The target was the bacterial transcriptional coactivator p15 (PC4) C-terminal domain-containing protein.

Target sequence: MDKTISTFSKNKFQEIRIGIREFKGNDLIDIRIWTMTQGTEEMVPTAKGVSMNINLLKDLKKAIAEVEEILKENKMLDKE

Starting nanobody, numbered sequentially along the chain: QVQLQESGGGLVQPGGSLRLSCAASGFTVSDYWLYWVRQAPEKGLEWVSTILSTGGMTYYKDSVKGRFTVSRDNAKNTLYLQMNSLKPEDAAQYYCARLELGDNEDQPKEYRGQGTQVTVSS

Predicted starting complex, target first:
């Protein structure tokens, strides 16, 4: 499966795309910066990002939840 | 100095194949992500494909998936685009490019060659 699942802005010229990709027989979660170029209005993928096997989904979810808890404890969340 | 030179364009019939080459100098292709863009007459520049430096992961515009393959040959310091099952809408000037993001992602710098023409007609 090759599909972009979620996209959100990083800055004026760049966005972060989270997707599911197949590459060399592996199913991957791809988290990656996509950027505008000079002359195109289409975004292009950059080398800045990570791909990981979908078997790591539970580990990723746990890690993000732990980051959220620390941010709450330190009153660092934007939308309180 | 960074230079990119495209070649391998030409006239083909619909359903035909071409392999474009992009010879690089002034840098090592395996150290950078590189991409192909194309421009048809009176149209804007369109992204086609990207190959990443690490692991060689590839990305394609939906309309060329399954027909085009981007690759590189590190020994020849050359990027390739194998184009199969060509359609009239693929006719364009094709460019390879390297994009250099700044330290804070300000003012990205693009290195692009002169391009090579692909014409598809019966």
């Amino acid at each position: 499966m090759d599909k972009t699942i979620s996209t959100f802005s990083k800055n004026k010229f760049q966005e972060i795309r989270i997707g599911i990709r197949e590459f060399k027989g592996n199913d991957l979660i791809d988290i990656r910066i996509w950027t505008m170029t000079q002359g195109t209005e289409e975004m292009v993928p950059t080398a800045k990002g990570v791909s990981m096997n979908i078997n790591l989904l539970k580990d990723l979810k746990k890690a993000i939840a732990e980051v959220e808890e620390i941010l709450k404890e330190n009153k660092m969340l934007d939308k309180e | 100095q960074v230079q990119l030179q495209e070649s391998g364009g030409g006239l083909v019939q619909p359903g035909g194949s071409l392999r474009l080459s992009c010879a690089a100098s002034g840098f090592t292709v395996s150290d950078y992500w590189l991409y192909w863009v194309r421009q048809a007459p009176e149209k804007g520049l369109e992204w086609v494909s990207t190959i990443l430096s690490t692991g060689g992961m590839t990305y394609y515009k939906d309309s060329v998936k399954g027909r085009f393959t981007v690759s590189r040959d590190n020994a020849k310091n050359t990027l390739y685009l194998q184009m199969n099952s060509l359609k009239p809408e693929d006719a364009a000037q094709y460019y390879c490019a390297r994009l250099e993001l700044g330290d804070n992602e300000d003012q990205p710098k693009e290195y692009r060659g002169q391009g090579t023409q692909v014409t598809v007609s019966s």

All structures and binding effects described here came from computation, not measurement.

## Mutant 1: N104G/Q107Y/P108S/E110L

Following N104G/Q107Y/P108S/E110L in CDR3, the nanobody was predicted to bind the target more strongly. The four original residues had at most grazed the target. Now Y107 packed against target F13, M36, T37 and Q38, and L110 against target T37. S108 hydrogen-bonded to target T35 and paired its backbone with that of target M36, while G104 made only light contact.

Unlike proline, serine has a backbone NH to donate, and tyrosine offers more packing surface than glutamine. Both may have helped, but no swap was tested alone. This mutant became the current lead.

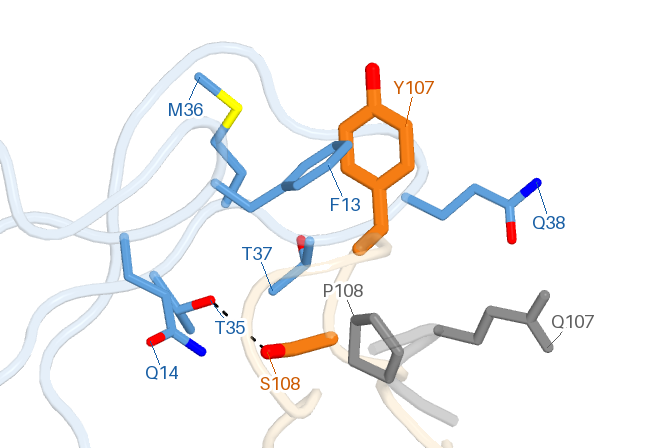
P108S and Q107Y, with old side chains in gray, new ones in orange and target F13, Q14 and T35 to Q38 in blue. Here and below, any dashes link polar atoms that lie close in one sampled model; the text counts only contacts that most of the models share.

## Mutant 2: M57Y

Modelling M57Y in CDR2 suggested poorer binding to the target. Methionine had rested on target F23, whereas tyrosine also reached target R21 and L28. The added contacts did not explain the decline, though a flexible side chain may have fitted this patch better than a rigid ring. M57 was kept.

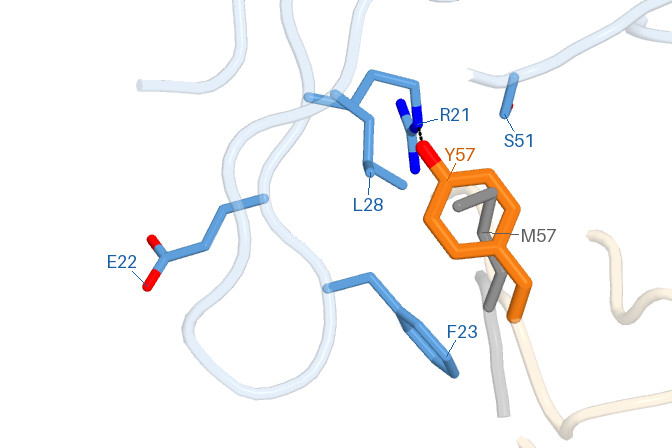
M57Y beside target R21, E22, F23, L28 and S51.

## Mutant 3: L99F/G104P/S108D/L110H

When L99F/G104P/S108D/L110H was introduced into the current lead, predicted binding fell sharply. In the lead's CDR3, L99 had packed against target T35 and T46, S108 had hydrogen-bonded to target T35 and M36, and L110 had covered target T37. The mutant could not be placed reliably, so its contacts were unknown. Added bulk, a stiffer loop or a new charge could each have disturbed the fit. All four swaps were dropped.

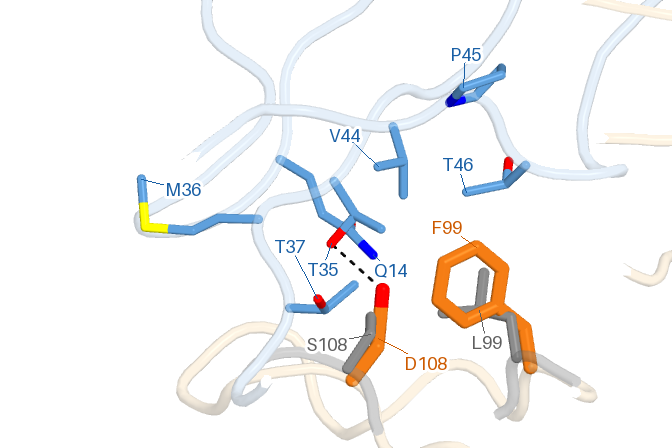
S108D and L99F with nearby target residues, including T35, M36 and T46.

## Mutant 4: T58D/Y59K/G104N/S108Y

After T58D/Y59K/G104N/S108Y, spanning CDR2 and CDR3, the nanobody was expected to bind far more weakly. The backbone of T58 had hydrogen-bonded to target R21. Y59 had packed against target R21, W34 and P45 while hydrogen-bonding to target D30 and R32.

No trustworthy model of the new complex emerged. Replacing that ring with a positive lysine beside two arginines was a plausible cause, although the other swaps could have contributed. The current lead stood.

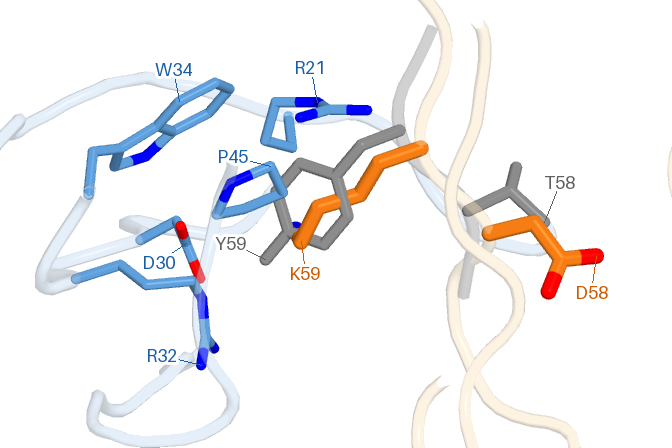
Y59K and T58D among target R21, D30, R32, W34 and P45.

## Mutant 5: W33D

The calculation for W33D in CDR1 suggested better binding to the target. Tryptophan had spread across target R32, P45, T46 and A47. Aspartate touched only A47, but also hydrogen-bonded to its backbone. Meanwhile, binder L52 gained packing against target R32 and T46, and the backbone of framework G44 gained a hydrogen bond to target E41.

Removing the large indole perhaps let the surfaces settle together, and a carboxylate is well suited to accept a bond from a backbone NH. W33D was carried into the current lead.

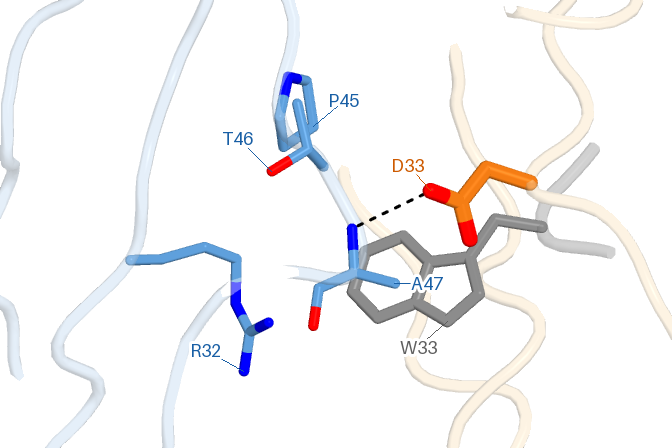
W33D next to target R32, P45, T46 and A47.

## Mutant 6: D106R

When D106R was made in the current lead, predicted binding held steady. Aspartate and arginine alike merely brushed target F13. Even a charge reversal made little difference, probably because this CDR3 position lay at the rim of the interface. The swap was not retained.

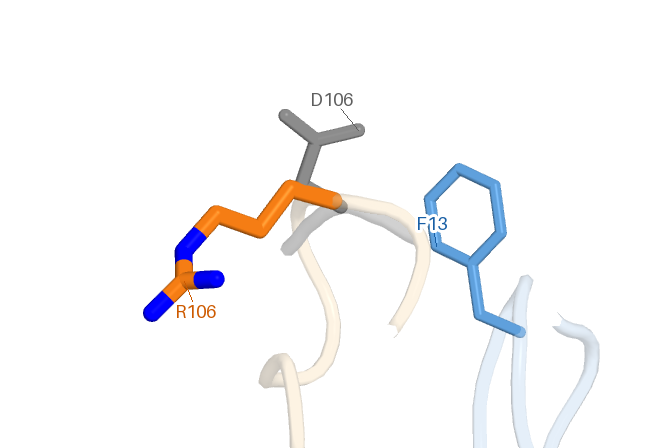
D106R near target F13.

## Mutant 7: S108R

Following S108R in CDR3, the nanobody was predicted to bind about as strongly as before. Serine had hydrogen-bonded to target T35 and paired its backbone with those of target M36 and Q38. Arginine kept only the Q38 bond but packed against target F13 and M36. Nearby, binder L101 and G102 lost contacts.

Packing by the long arginine side chain may have offset these losses. Serine thus seemed replaceable, though it stayed in the current lead.

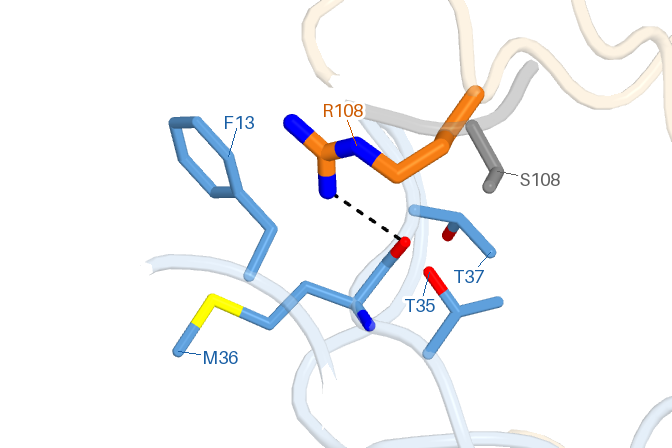
S108R with target F13, T35, M36 and T37.

## Mutant 8: Y59E

Modelling Y59E in CDR2 pointed to much poorer binding. Glutamate formed a salt bridge with target R21 and still touched target P45. However, it gave up the tyrosine's packing against target R32 and W34 and its hydrogen bonds to target D30 and R32. The backbone bonds from framework G44 and L45 to target E41 also disappeared.

This single swap isolated the importance of Y59. Two target arginines might seem to invite an acid, but the site apparently needed an aromatic face with a polar tip, and target D30 may have repelled the new charge. Y59 was kept.

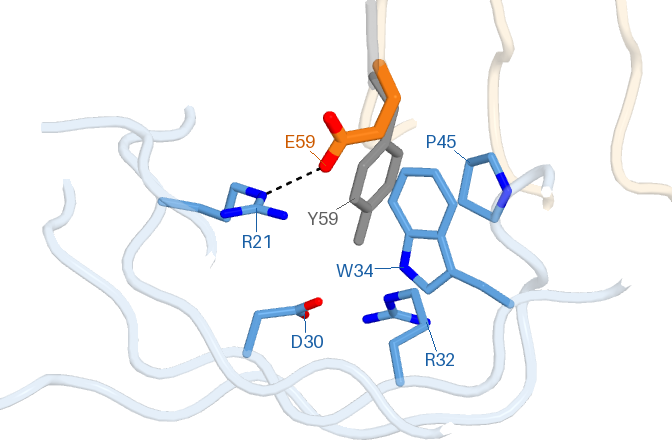
Y59E among target R21, D30, R32, W34 and P45.

## Mutant 9: L101K

When L101K was placed in CDR3 of the current lead, computed binding stayed about level. Leucine had packed against target T35 and K48, whereas lysine found no lasting partner. The backbone bond from binder G102 to target Q14 was also lost, while binder D33 gained packing against target T46. The leucine's contacts therefore seemed to contribute little. The swap was not adopted.

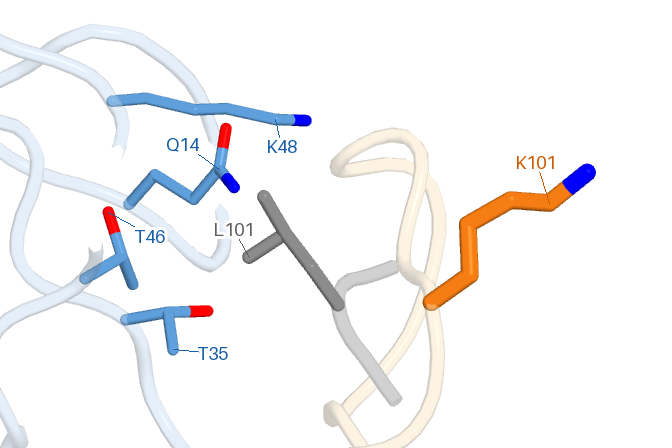
L101K near target Q14, T35, T46 and K48.

## Mutant 10: G104S

After G104S in CDR3, the nanobody was expected to bind much as before. Glycine had skimmed target N11, F13 and Q14, and serine settled against N11. There was evidently room for a small polar side chain, but no clear reward for it, so G104 remained.

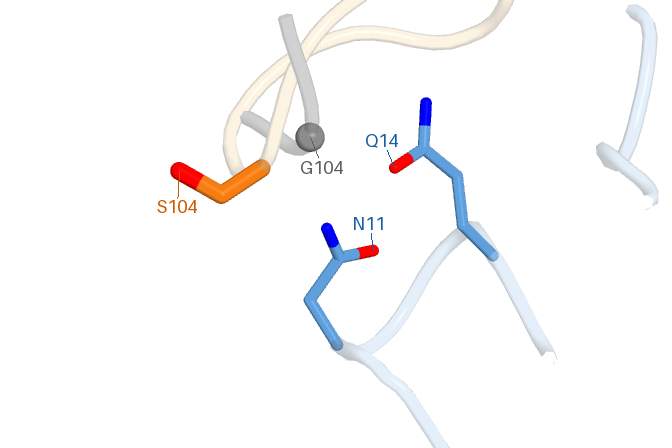
G104S beside target N11 and Q14.

## Mutant 11: D103T

The calculation for D103T suggested essentially unchanged binding. Aspartate had made no persistent contact, and threonine only grazed target Q14. This CDR3 side chain probably sat too far out for its charge or shape to matter much. The current lead was left as it was.

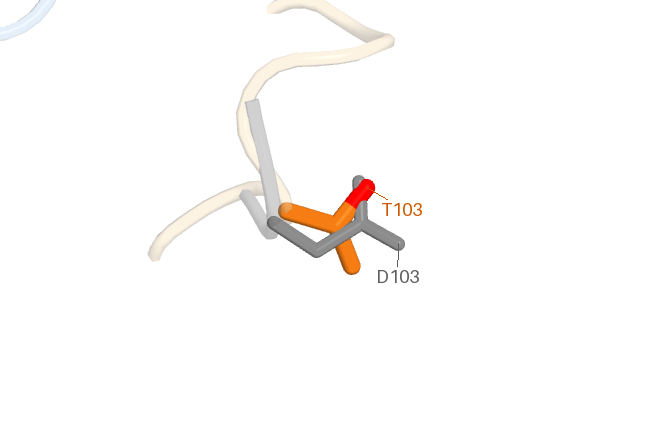
D103T, with no target residue close enough to be drawn.

## Mutant 12: D33R/L52Y/Y59W/E105R

When D33R/L52Y/Y59W/E105R was introduced across the three CDRs, predicted binding declined steeply. Binder D33, L52 and Y59 had together engaged a patch including target R32 and P45 to A47, while binder E105 had only brushed target F13.

The mutant had no dependable placement from which to read contacts. Three larger side chains may have crowded that patch, and binder R33 may have been repelled by target R32, but the effects could not be separated. None of the swaps was kept.

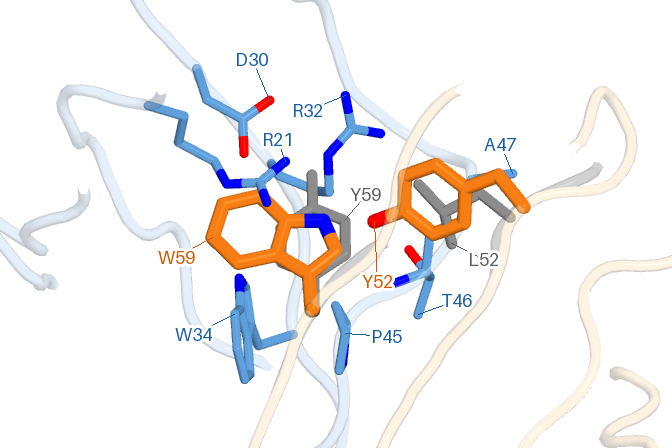
Y59W and L52Y laid onto the earlier design's pose, with target residues including R21, R32, W34 and P45 to A47.

## Mutant 13: L52F

Following L52F in CDR2, the nanobody was predicted to bind about as well as the current lead. Phenylalanine kept the leucine's packing against target R32, T46 and A47 and added target P45. However, binder D33 lost both its packing and its hydrogen bond to target A47.

The two binder positions seemed to share limited space, so that a gain at one was offset at the other. The D33 hydrogen bond was apparently not indispensable. L52 was retained.

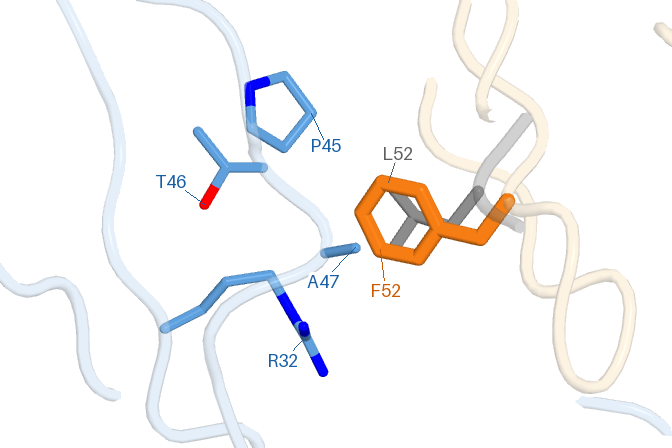
L52F against target R32, P45, T46 and A47.

## Mutant 14: D33Q/Y35I/L52V/G104Y

Modelling D33Q/Y35I/L52V/G104Y suggested far poorer binding. Q33 preserved the hydrogen bond to the backbone of target A47, and Y104 packed against target N11. In CDR1, however, Y35 had packed against target V44 and bonded to the backbone of target P45, and isoleucine did neither. V52 reached target A47 but no longer R32 or T46, and binder Y59 lost its contact with target W34.

The shorter side chains at binder positions 35 and 52 were the likeliest causes, although neither swap was tested alone. The mutant was discarded.

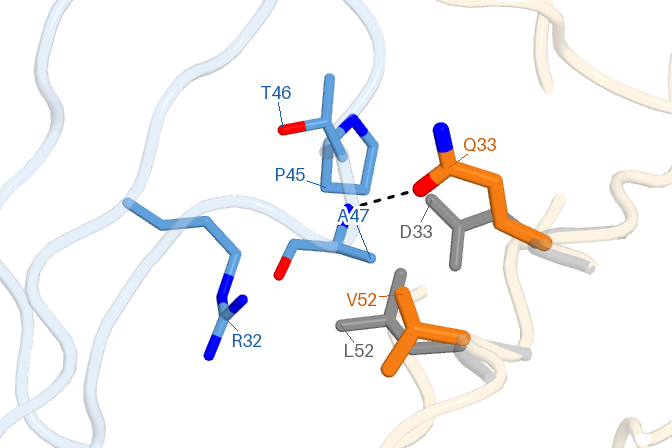
D33Q and L52V with target R32, P45, T46 and A47.

## Mutant 15: L101I

When L101I was made in the current lead, predicted binding hardly moved. Isoleucine kept the leucine's contact with target K48 and exchanged target T35 for T46. Together with L101K, this suggested a tolerant CDR3 position. L101 stayed.

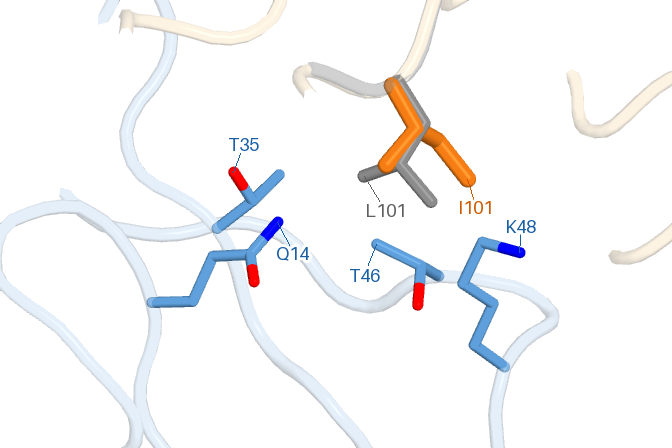
L101I near target Q14, T35, T46 and K48.

## Mutant 16: S53R

After S53R in CDR2, the nanobody was expected to bind about as strongly as before. Serine had scarcely reached target A47, whereas arginine packed against it. Binder D33 and L52 already contacted that small residue, which perhaps left little to gain. The swap was not carried forward.

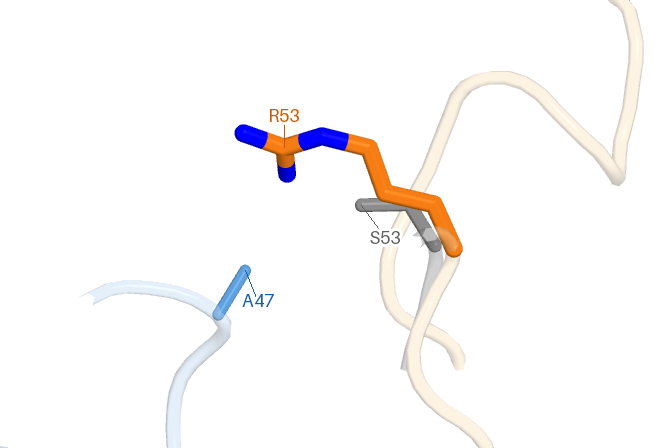
S53R beside target A47.

## The final design and what the target favored

The best design was mutant 5, which carried W33D/N104G/Q107Y/P108S/E110L relative to the start. It was predicted to bind far better than the starting nanobody, and its interface was modelled with moderate confidence.

Final sequence: QVQLQESGGGLVQPGGSLRLSCAASGFTVSDYDLYWVRQAPEKGLEWVSTILSTGGMTYYKDSVKGRFTVSRDNAKNTLYLQMNSLKPEDAAQYYCARLELGDGEDYSKLYRGQGTQVTVSS

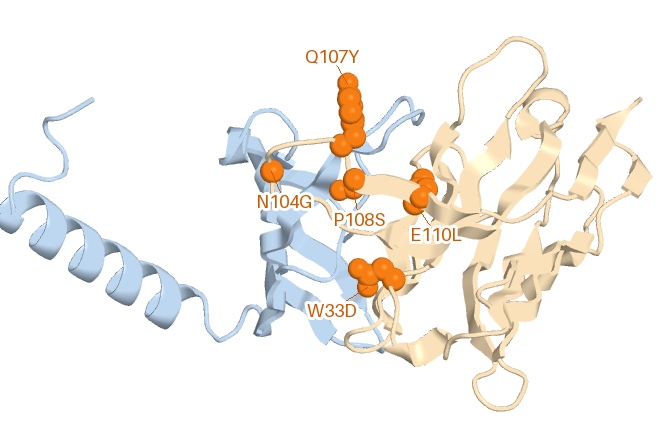
The whole final complex, with the target in pale blue, the binder in pale orange and side chains that differ from the start as orange spheres.

The predictions most clearly favored tyrosine at binder position 59, packing against target R21, R32, W34 and P45 and hydrogen-bonding to target D30 and R32. Nearby, flexible methionine was preferred to tyrosine at position 57. Framework W47 covered target W34, V44 and P45, and framework K61 formed a salt bridge with target E42, although neither was varied.

Along target V44 to A47, the favored binder combination was a small polar aspartate at 33, tyrosine at 35 and a hydrophobic leucine or phenylalanine at 52. Along target T35 to Q38, it was an aromatic Y107, a hydrophobic L110 and a residue at 108 able to pair backbones, either serine or arginine. Support for Y35, Y107 and L110 came only from contacts and combined swaps. Single swaps at binder positions 53, 101, 103, 104 and 106 made little difference.

The predictions argued against trading the Y59 ring for a charge and against large rings at binder positions 33 and 57. More tentatively, they disfavored enlarging 33, 52 and 59 together, shortening 35 and 52 together, or adding bulk, rigidity and charge to CDR3 at once. They favored side chains that fitted alongside their neighbors over those that simply touched more of the target.